# Changing a nanobody against a Weissella phage protein

The target is a phage protein from Weissella, possibly a single domain of it. The binder is a 125-residue nanobody.

Target sequence: MKAIKKPIPVDVWQAVAEKQFNGKTFIVIDGADPDEVKKLVAEGYKSIGNQKDLHFEVETLEGTMRGEIDDYLVRGVQGELYVIKKYIFEQTYDVIG

Starting nanobody: QVQLVESGGGVVQPGRSLRLSCAASGSILDRSYSGWYRQAPGKQRELVASIGSSGSRTNYADSVKGRFTISRDNSKNTMYLQMNSLKPEDTAVYYCYALVYDESDDIYDDVDVYWGQGTQVTVSS

Modelled complex:
Amino acid sequence: MKAIKKPIPVDVWQAVAEKQFNGKTFIVIDGADPDEVKKLVAEGYKSIGNQKDLHFEVETLEGTMRGEIDDYLVRGVQGELYVIKKYIFEQTYDVIG
Amino acid sequence: QVQLVESGGGVVQPGRSLRLSCAASGSILDRSYSGWYRQAPGKQRELVASIGSSGSRTNYADSVKGRFTISRDNSKNTMYLQMNSLKPEDTAVYYCYALVYDESDDIYDDVDVYWGQGTQVTVSS
Repeated sequence: MKAIKKPIPVDVWQAVAEKQFNGKTFIVIDGADPDEVKKLVAEGYKSIGNQKDLHFEVETLEGTMRGEIDDYLVRGVQGELYVIKKYIFEQTYDVIG
Repeated sequence: QVQLVESGGGVVQPGRSLRLSCAASGSILDRSYSGWYRQAPGKQRELVASIGSSGSRTNYADSVKGRFTISRDNSKNTMYLQMNSLKPEDTAVYYCYALVYDESDDIYDDVDVYWGQGTQVTVSS
């Protein structure tokens, strides 16, 4: 049996590097409003600011998922957060809004 | 103690310009993702524009693209919103904000949001 996944829109955010005035770099959620960022943090998003290993993580019921700079954070149809590699997102998603 | 203070609001005719300012105590704008929201009567707040701490990343709502410009002046710890070609639909209270990630060691799993008091912009003939 073969199947095609139903095209249900999901919320996505790109995690990007931002350089602070003190010279340190950390990862932020690009363009997200402050209320949405607070929700994402409460749902398990965190930024790892180790300058030798900048990345972000998402806590899930199955464990911690790692995301790299420029990867995407996705809220699935049931509200679950997960990470998609930038190049995979660009090959498999259309941005509609 | 961190405070954000907006200024530059007022009543103007359609097609005119205003420049909003958001002055911060301390160097908060250098350490944060910041920007402007607006809220019209009976509506939810909407993001108008945002700017990263480096100034290189900017985002705009579709309704203001090409008319509004966000910028910052690090020497004055102040952020600006230049609003050109104003329309009646731009009438709202405009709030500046700063979203701050903790700068202590390696893990940022909390954020603080600082808001200004708001400045009224009214566009009417």

The target's site spans strands around Glu18, Phe26 and Ser47, adjoining loops, and a helix carrying Pro34, Val37 and Lys38. Numbering is sequential along each chain and follows no antibody scheme.

All structures and binding effects here are computed, and none is measured. Each candidate changes the nanobody and is compared with the baseline, the best design so far.

## Candidate 1: Tyr33His

Q: In CDR1, Tyr33 rests against target Val28 and Gly31 and hydrogen-bonds to target Asp30 and Gly31. What does histidine do here?

A: The predicted effect is neutral, and the baseline stays. His33 trades those contacts for a hydrogen bond to target Glu18, apparently an even exchange.

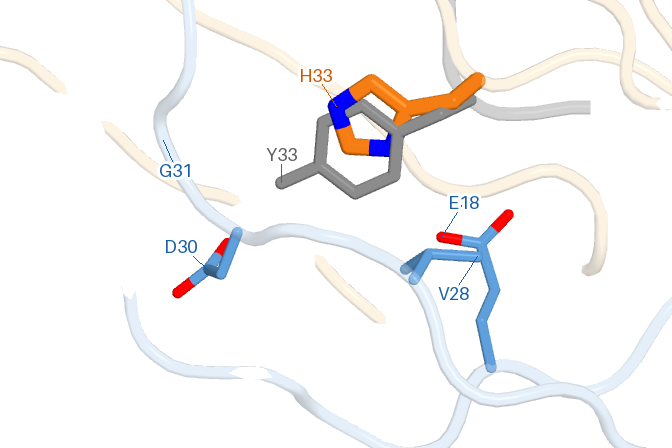
Tyr33His with target Glu18, Val28, Asp30 and Gly31, showing the old side chain in gray, the new in orange and target residues in blue. These views use one predicted model apiece and draw its polar contacts as dashes; some don't hold up in repeat predictions, and the text doesn't count them.

## Candidate 2: Ser53Val

Q: Ser53 in CDR2 hydrogen-bonds to target Glu18 through its backbone and also to the backbone of target Lys19. How does valine compare?

A: This is a better predicted binder and becomes the baseline. Val53 gives up the Lys19 bond, keeps the Glu18 bond and meets target Phe26. Nonpolar contact with that ring probably outweighs the loss.

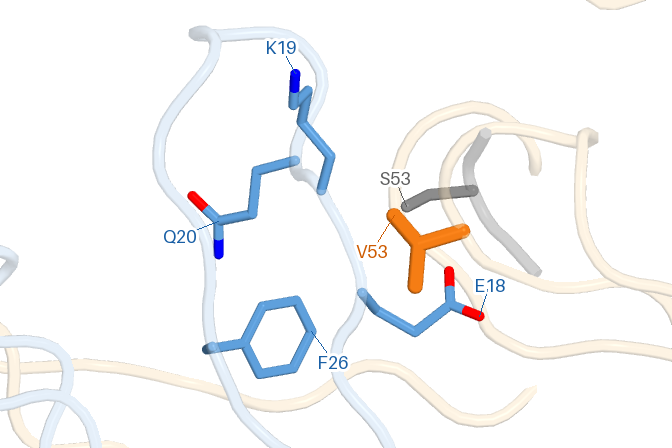
Ser53Val with target Glu18, Lys19 and Phe26.

## Candidate 3: Tyr33His

Q: Tyr33 now touches target Val28 and hydrogen-bonds to target Asp30. How does histidine fare alongside Val53?

A: The predicted effect is negative. His33 only grazes target Glu18, and binder Val53 and Tyr101 both lose target Phe26. The tyrosine's contacts seem to go uncompensated, so it stays.

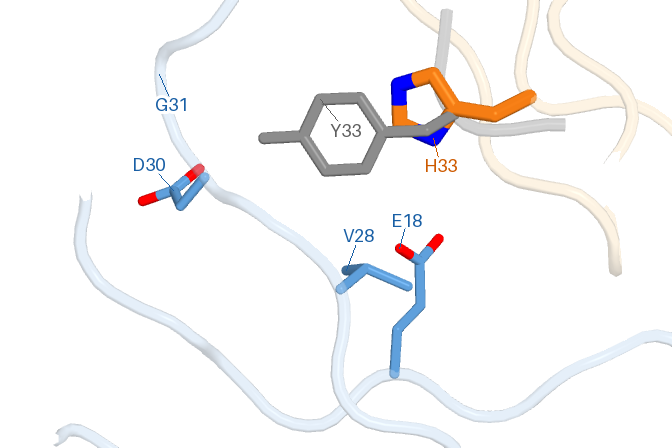
Tyr33His with target Glu18, Val28 and Asp30.

## Candidate 4: Asp109Met

Q: Asp109 in CDR3 lies against target Lys46. What happens with an uncharged methionine?

A: The candidate is a poorer predicted binder and is dropped. Met109 still touches Lys46, so the contacts alone do not explain this. A negative charge beside the lysine may be useful.

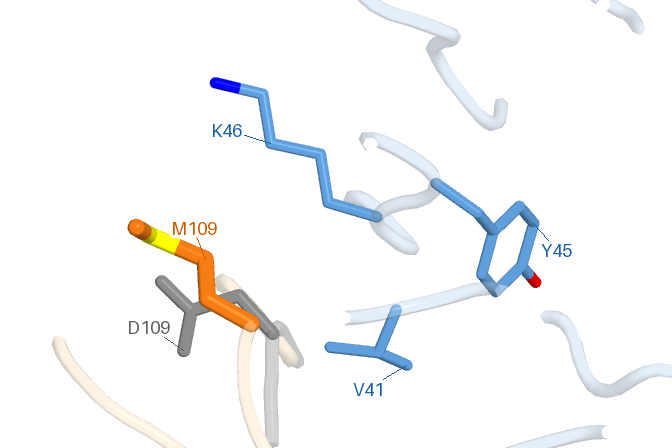
Asp109Met with target Val41, Tyr45 and Lys46.

## Candidate 5: Gly52His + Val53Lys + Leu99Ile + Asp106Ser

Q: In CDR2, Gly52 skims target Glu18, while Val53 bonds to it and touches target Phe26. In CDR3, Leu99 meets target Val37, and Asp106 forms a salt bridge with target Lys24 and a backbone bond with target Gly49. What follows from changing all four?

A: The predicted effect is strongly negative, and the baseline stands. No reliable binding arrangement emerges. Larger side chains may crowd CDR2, but no single change can be blamed.

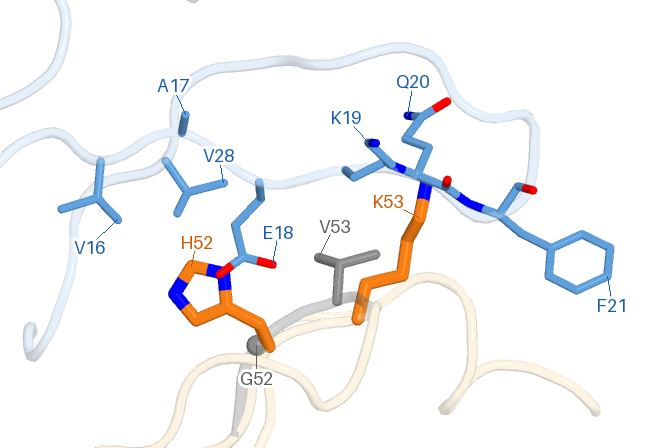
Val53Lys and Gly52His laid onto the baseline pose, with target Glu18, Lys19 and Val28.

## Candidate 6: Asp106Gly + Ile107Val

Q: Asp106 contacts target Lys24 and Gly49, and neighboring Ile107 lies against target Lys46 and Ile48. What do smaller residues do?

A: Predicted binding is about the same, so neither is adopted. The Lys24 salt bridge disappears, but Gly106 keeps the backbone bond to Gly49 and Val107 keeps both partners. The salt bridge appears dispensable.

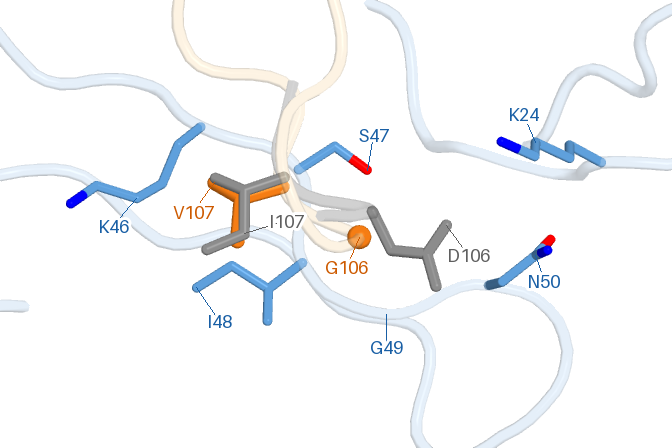
Asp106Gly + Ile107Val with target Lys24, Lys46, Ile48 and Gly49.

## Candidate 7: Val53Ser + Ile107Tyr + Asp109Tyr + Val113Ala

Q: Val53 touches target Glu18 and Phe26. In CDR3, Ile107 meets target Lys46 and Ile48, Asp109 meets Lys46, and Val113 meets target Pro34 and Lys38. How does this combination fare?

A: It is a poorer predicted binder and is set aside. The pose shifts: Ser53 loses Phe26, Tyr107 makes only glancing contacts, and Tyr109 moves to target Phe26, Ser47 and Gly49. Ala113 stays on the helix. CDR3 may be slipping along the target strand, though the individual effects cannot be separated.

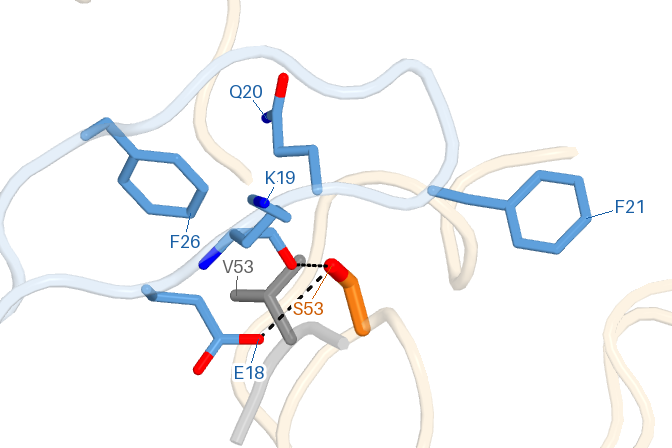
Val53Ser with target Glu18, Lys19 and Phe26.

## Candidate 8: Gly52Phe + Tyr101Arg

Q: Gly52 sits close to target Glu18. Tyr101 in CDR3 covers target Phe26, Val28 and Val37 and hydrogen-bonds to the backbone of target Ile29. What do phenylalanine and arginine bring?

A: A much poorer predicted binder results, with no dependable pose, and it is discarded. Charge on that nonpolar patch, bulk at position 52, or both could be responsible.

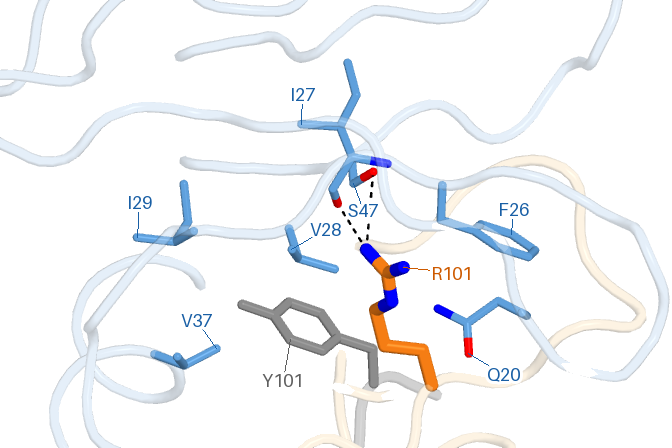
Tyr101Arg with target Phe26, Val28, Ile29 and Val37.

## Candidate 9: Val53Lys + Leu99Phe

Q: Val53 touches target Phe26 and bonds to target Glu18, while Leu99 meets target Val37. How do larger residues fare?

A: The predicted effect is strongly negative, and neither is kept. The complex cannot be modelled with confidence. Lysine may suit Phe26 poorly, or phenylalanine may crowd Val37.

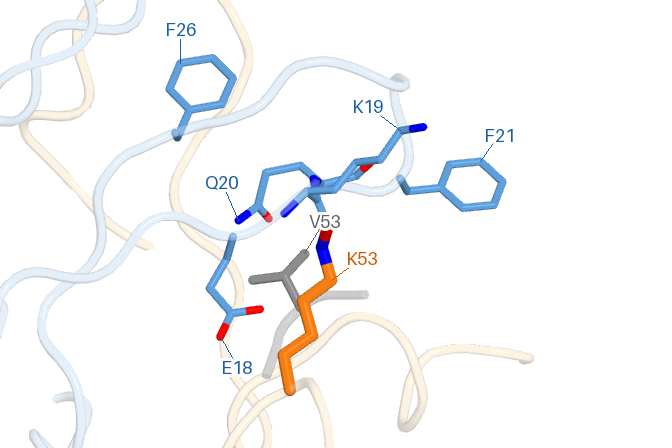
Val53Lys with target Glu18, Lys19 and Phe26.

## Candidate 10: Ser56Asp + Val100Ile + Asp106Gly + Ile107Val

Q: Ser56 in CDR2 and Val100 in CDR3 have no lasting target contact. Asp106 meets target Lys24 and Gly49, and Ile107 meets target Lys46 and Ile48. What do these changes do together?

A: The predicted effect is positive, and all four enter the baseline. Asp56 brushes target Lys19, whose backbone gains a hydrogen bond from binder Ser54. Ile100 makes no stable contact, while Gly106 and Val107 behave as in candidate 6. Since that pair was neutral, the gain probably involves position 56 or 100, perhaps through negative charge near Lys19.

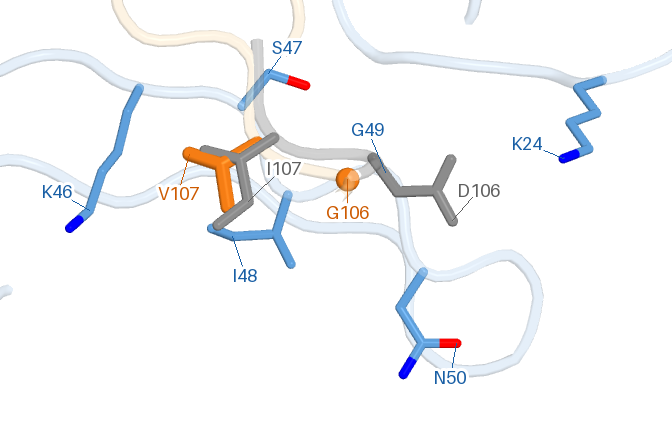
Asp106Gly + Ile107Val with target Lys24, Lys46, Ile48 and Gly49.

## Candidate 11: Arg57Thr

Q: Arg57 in CDR2 lightly touches target Val16, Ala17, Glu18 and Asp30. What is the effect of threonine?

A: This is a poorer predicted binder, so arginine stays. Thr57 has no lasting contact, and binder Ser54 loses its new bond to target Lys19. A long, positive side chain likely suits the acidic Glu18 and Asp30, even when contact is light.

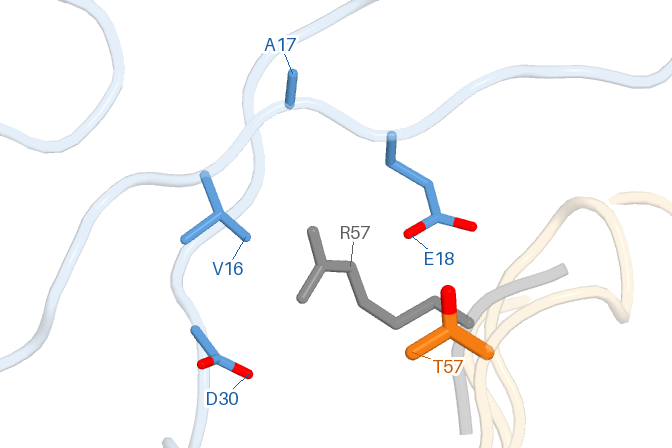
Arg57Thr with target Val16, Ala17, Glu18 and Asp30.

## Candidate 12: Ser104Tyr

Q: Ser104 in CDR3 has no consistent target partner. What does tyrosine do?

A: The predicted effect is neutral, leaving the baseline unchanged. Tyr104 finds no partner either, which probably explains the tolerance.

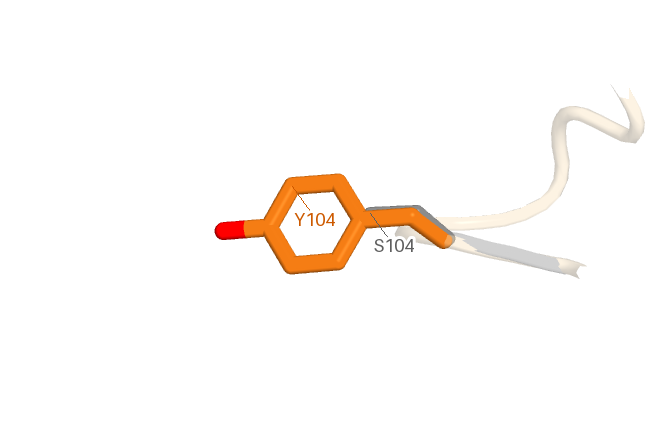
Ser104Tyr, with no target residue near enough to draw.

## Candidate 13: Tyr33His + Ser104Tyr

Q: Tyr33 touches target Val28 and hydrogen-bonds to target Asp30, while Ser104 lies clear of the target. What happens when both change?

A: The pair gives a better predicted binder and is carried forward. His33 hydrogen-bonds to target Glu18, and Tyr104 remains unengaged. Ser104Tyr alone was neutral, which points to histidine or the combination. Tyr33His was neutral and then negative on earlier baselines, so its value seems to depend on the surrounding residues.

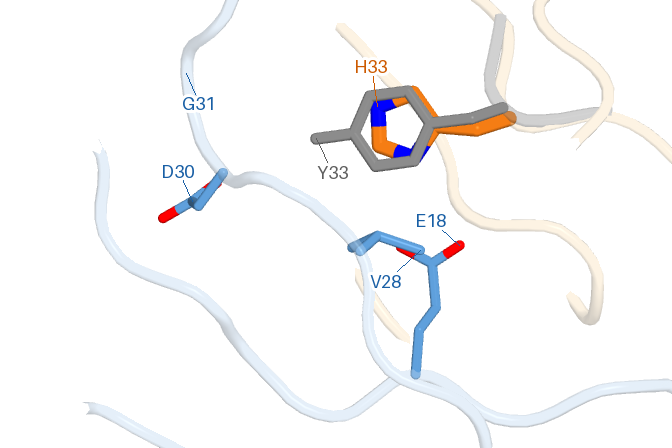
Tyr33His with target Glu18, Val28 and Asp30.

## Candidate 14: Ser54Asn

Q: Ser54 in CDR2 hydrogen-bonds to the backbone of target Lys19 and nestles against target Lys19, Gln20 and Phe21. How does asparagine compare?

A: The predicted effect is negative, and serine is retained. Asn54 touches the same residues but loses the hydrogen bonds. Serine's short side chain probably lets the two backbones approach closely.

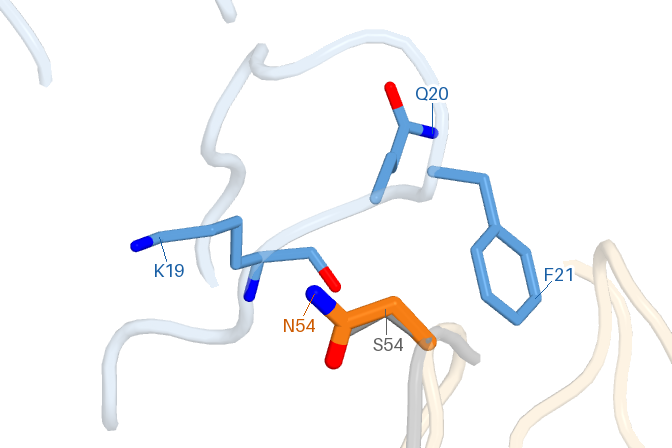
Ser54Asn with target Lys19, Gln20 and Phe21.

## Candidate 15: His33Asn + Ser54His

Q: His33 bonds to target Glu18, and Ser54 sits against target Lys19, Gln20 and Phe21. What comes of replacing both?

A: The candidate is a much poorer predicted binder and is not kept. The pose shifts, with Asn33 bonding to the backbone of target Ile29, Gly31 and Ala32, and His54 bonding to Glu18. These new bonds apparently cannot make up for the lost hold on Lys19 through Phe21.

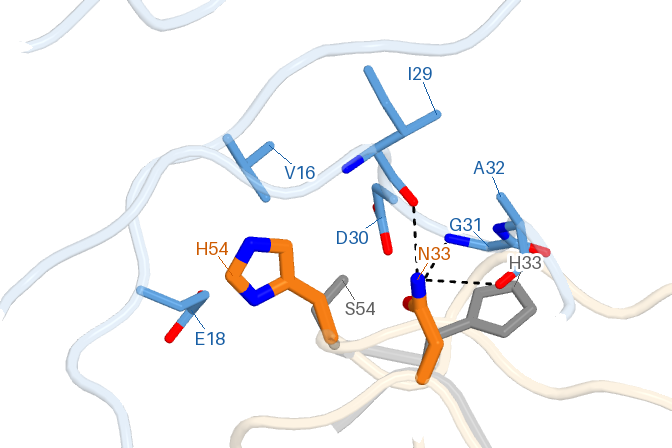
Ser54His and His33Asn with target Glu18, Ile29, Gly31 and Ala32, the old binder laid onto the new pose.

## Candidate 16: His33Tyr + Val53Gly + Ser54Arg + Asp56Gly

Q: His33 and Val53 bond to target Glu18, and Val53 also touches target Phe26. Ser54 and Asp56 both bond to the backbone of target Lys19. What does changing this cluster do?

A: The predicted effect is strongly negative, so the baseline holds. Tyr33 and Gly56 only brush Glu18, Gly53 loses Phe26, and Arg54 keeps the backbone pairing with Lys19 without serine's additional bond. The losses probably add up, though none is isolated.

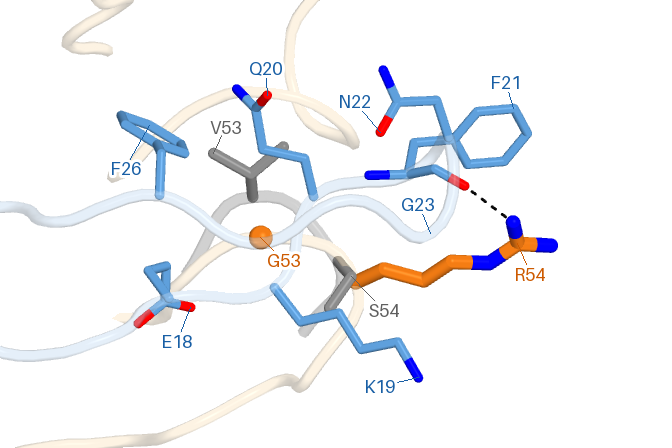
Ser54Arg and Val53Gly with target Glu18, Lys19, Phe21 and Phe26.

## Candidate 17: Val53Ser

Q: Val53 has a backbone bond to target Glu18 and rests against target Phe26. How does serine fare on this baseline?

A: It makes a poorer predicted binder, and valine stays. Ser53 regains the bond to target Lys19 but loses Phe26. This mirrors candidate 2 and supports a preference for nonpolar contact here.

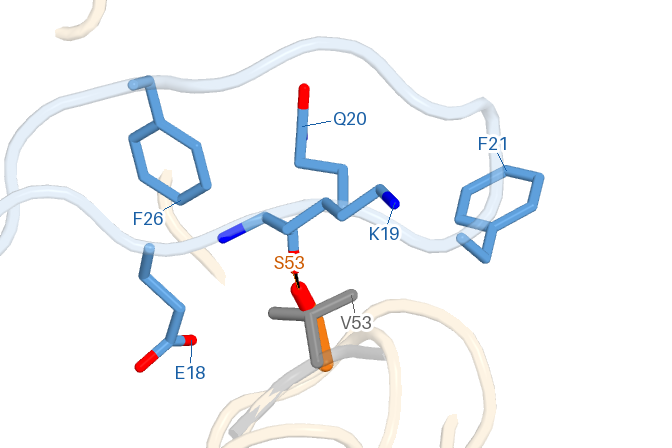
Val53Ser with target Glu18, Lys19 and Phe26.

## Candidate 18: Tyr97Lys + Leu99Met

Q: At the base of CDR3, Tyr97 lies against target Pro34 and Leu99 against target Val37. What do lysine and methionine do?

A: The predicted effect is strongly negative, with no trustworthy pose, and both are dropped. Flexible side chains may cover this helix less well than the ring and branched leucine, but either change could be the cause.

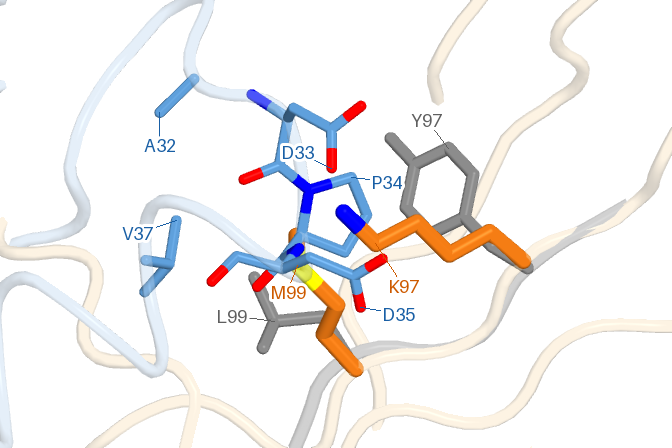
Leu99Met and Tyr97Lys laid onto the baseline pose, with target Pro34, Asp35 and Val37.

## Candidate 19: Val111Leu

Q: Val111 in CDR3 touches target Val37 and Lys38. What does one extra carbon do?

A: This is a much poorer predicted binder, so valine remains. No convincing pose is found. Leucine may be too long for the space, or the loop's shape may depend on valine's branching close to the backbone.

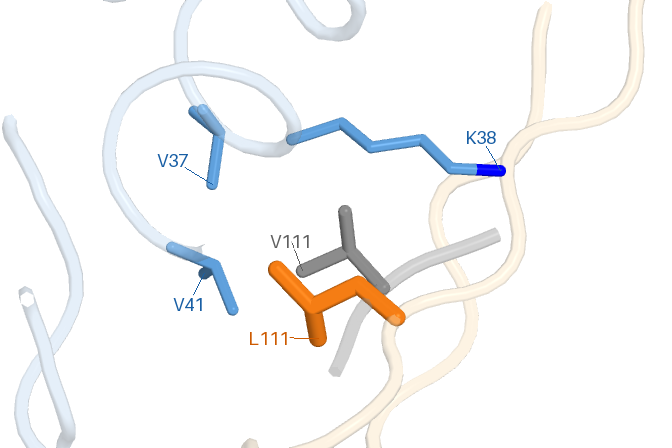
Val111Leu with target Val37, Lys38 and Val41.

## The resulting design

Candidate 13 is the best overall, a much better predicted binder than the starting nanobody, with a confidently modelled interface. It carries Tyr33His + Ser53Val + Ser56Asp + Val100Ile + Ser104Tyr + Asp106Gly + Ile107Val.

Final sequence: QVQLVESGGGVVQPGRSLRLSCAASGSILDRSHSGWYRQAPGKQRELVASIGVSGDRTNYADSVKGRFTISRDNSKNTMYLQMNSLKPEDTAVYYCYALIYDEYDGVYDDVDVYWGQGTQVTVSS

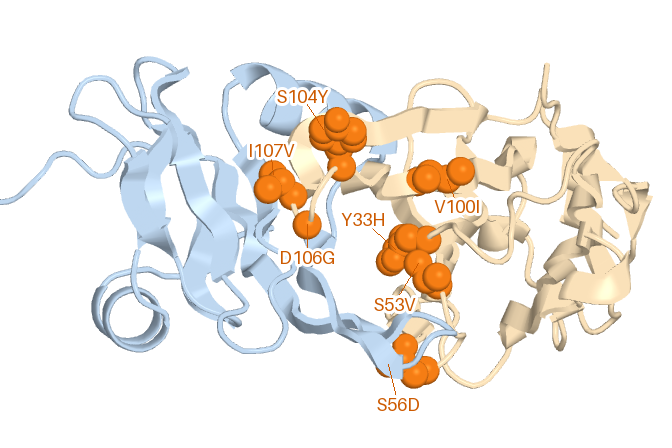
The whole final complex, with the target in pale blue, the binder in pale orange and side chains that differ from the start as orange spheres.

## What this target wants from a binder

Around target Glu18 and Lys19, the predictions favor a small nonpolar valine at binder position 53, reaching target Phe26, and a serine at 54 that bonds to the target backbone. Positively charged Arg57 forms salt bridges with target Glu18 and Asp30. Binder His33 and Asp56 add hydrogen bonds, though each helps only as part of a combination.

On the nonpolar surface, the favored design keeps aromatic Tyr101 over target Phe26, Val28 and Val37. Binder Tyr97, Leu99, Val111 and Val113 cover the helix, joined by framework Tyr37, Arg45 and Trp115. Binder Gly106 and Tyr108 pair backbones with target Gly49 and Ser47, and acidic Asp109 is preferred to methionine beside target Lys46. Positions 104, 106 and 107 tolerate some variation.

The predictions argue against lengthening Val111, enlarging Ser54, shortening Arg57 or returning position 53 to serine. Bulk at 52, positive charge at 53, 97 or 101, and replacements for Leu99 also look risky, although these appear only in candidates with several changes.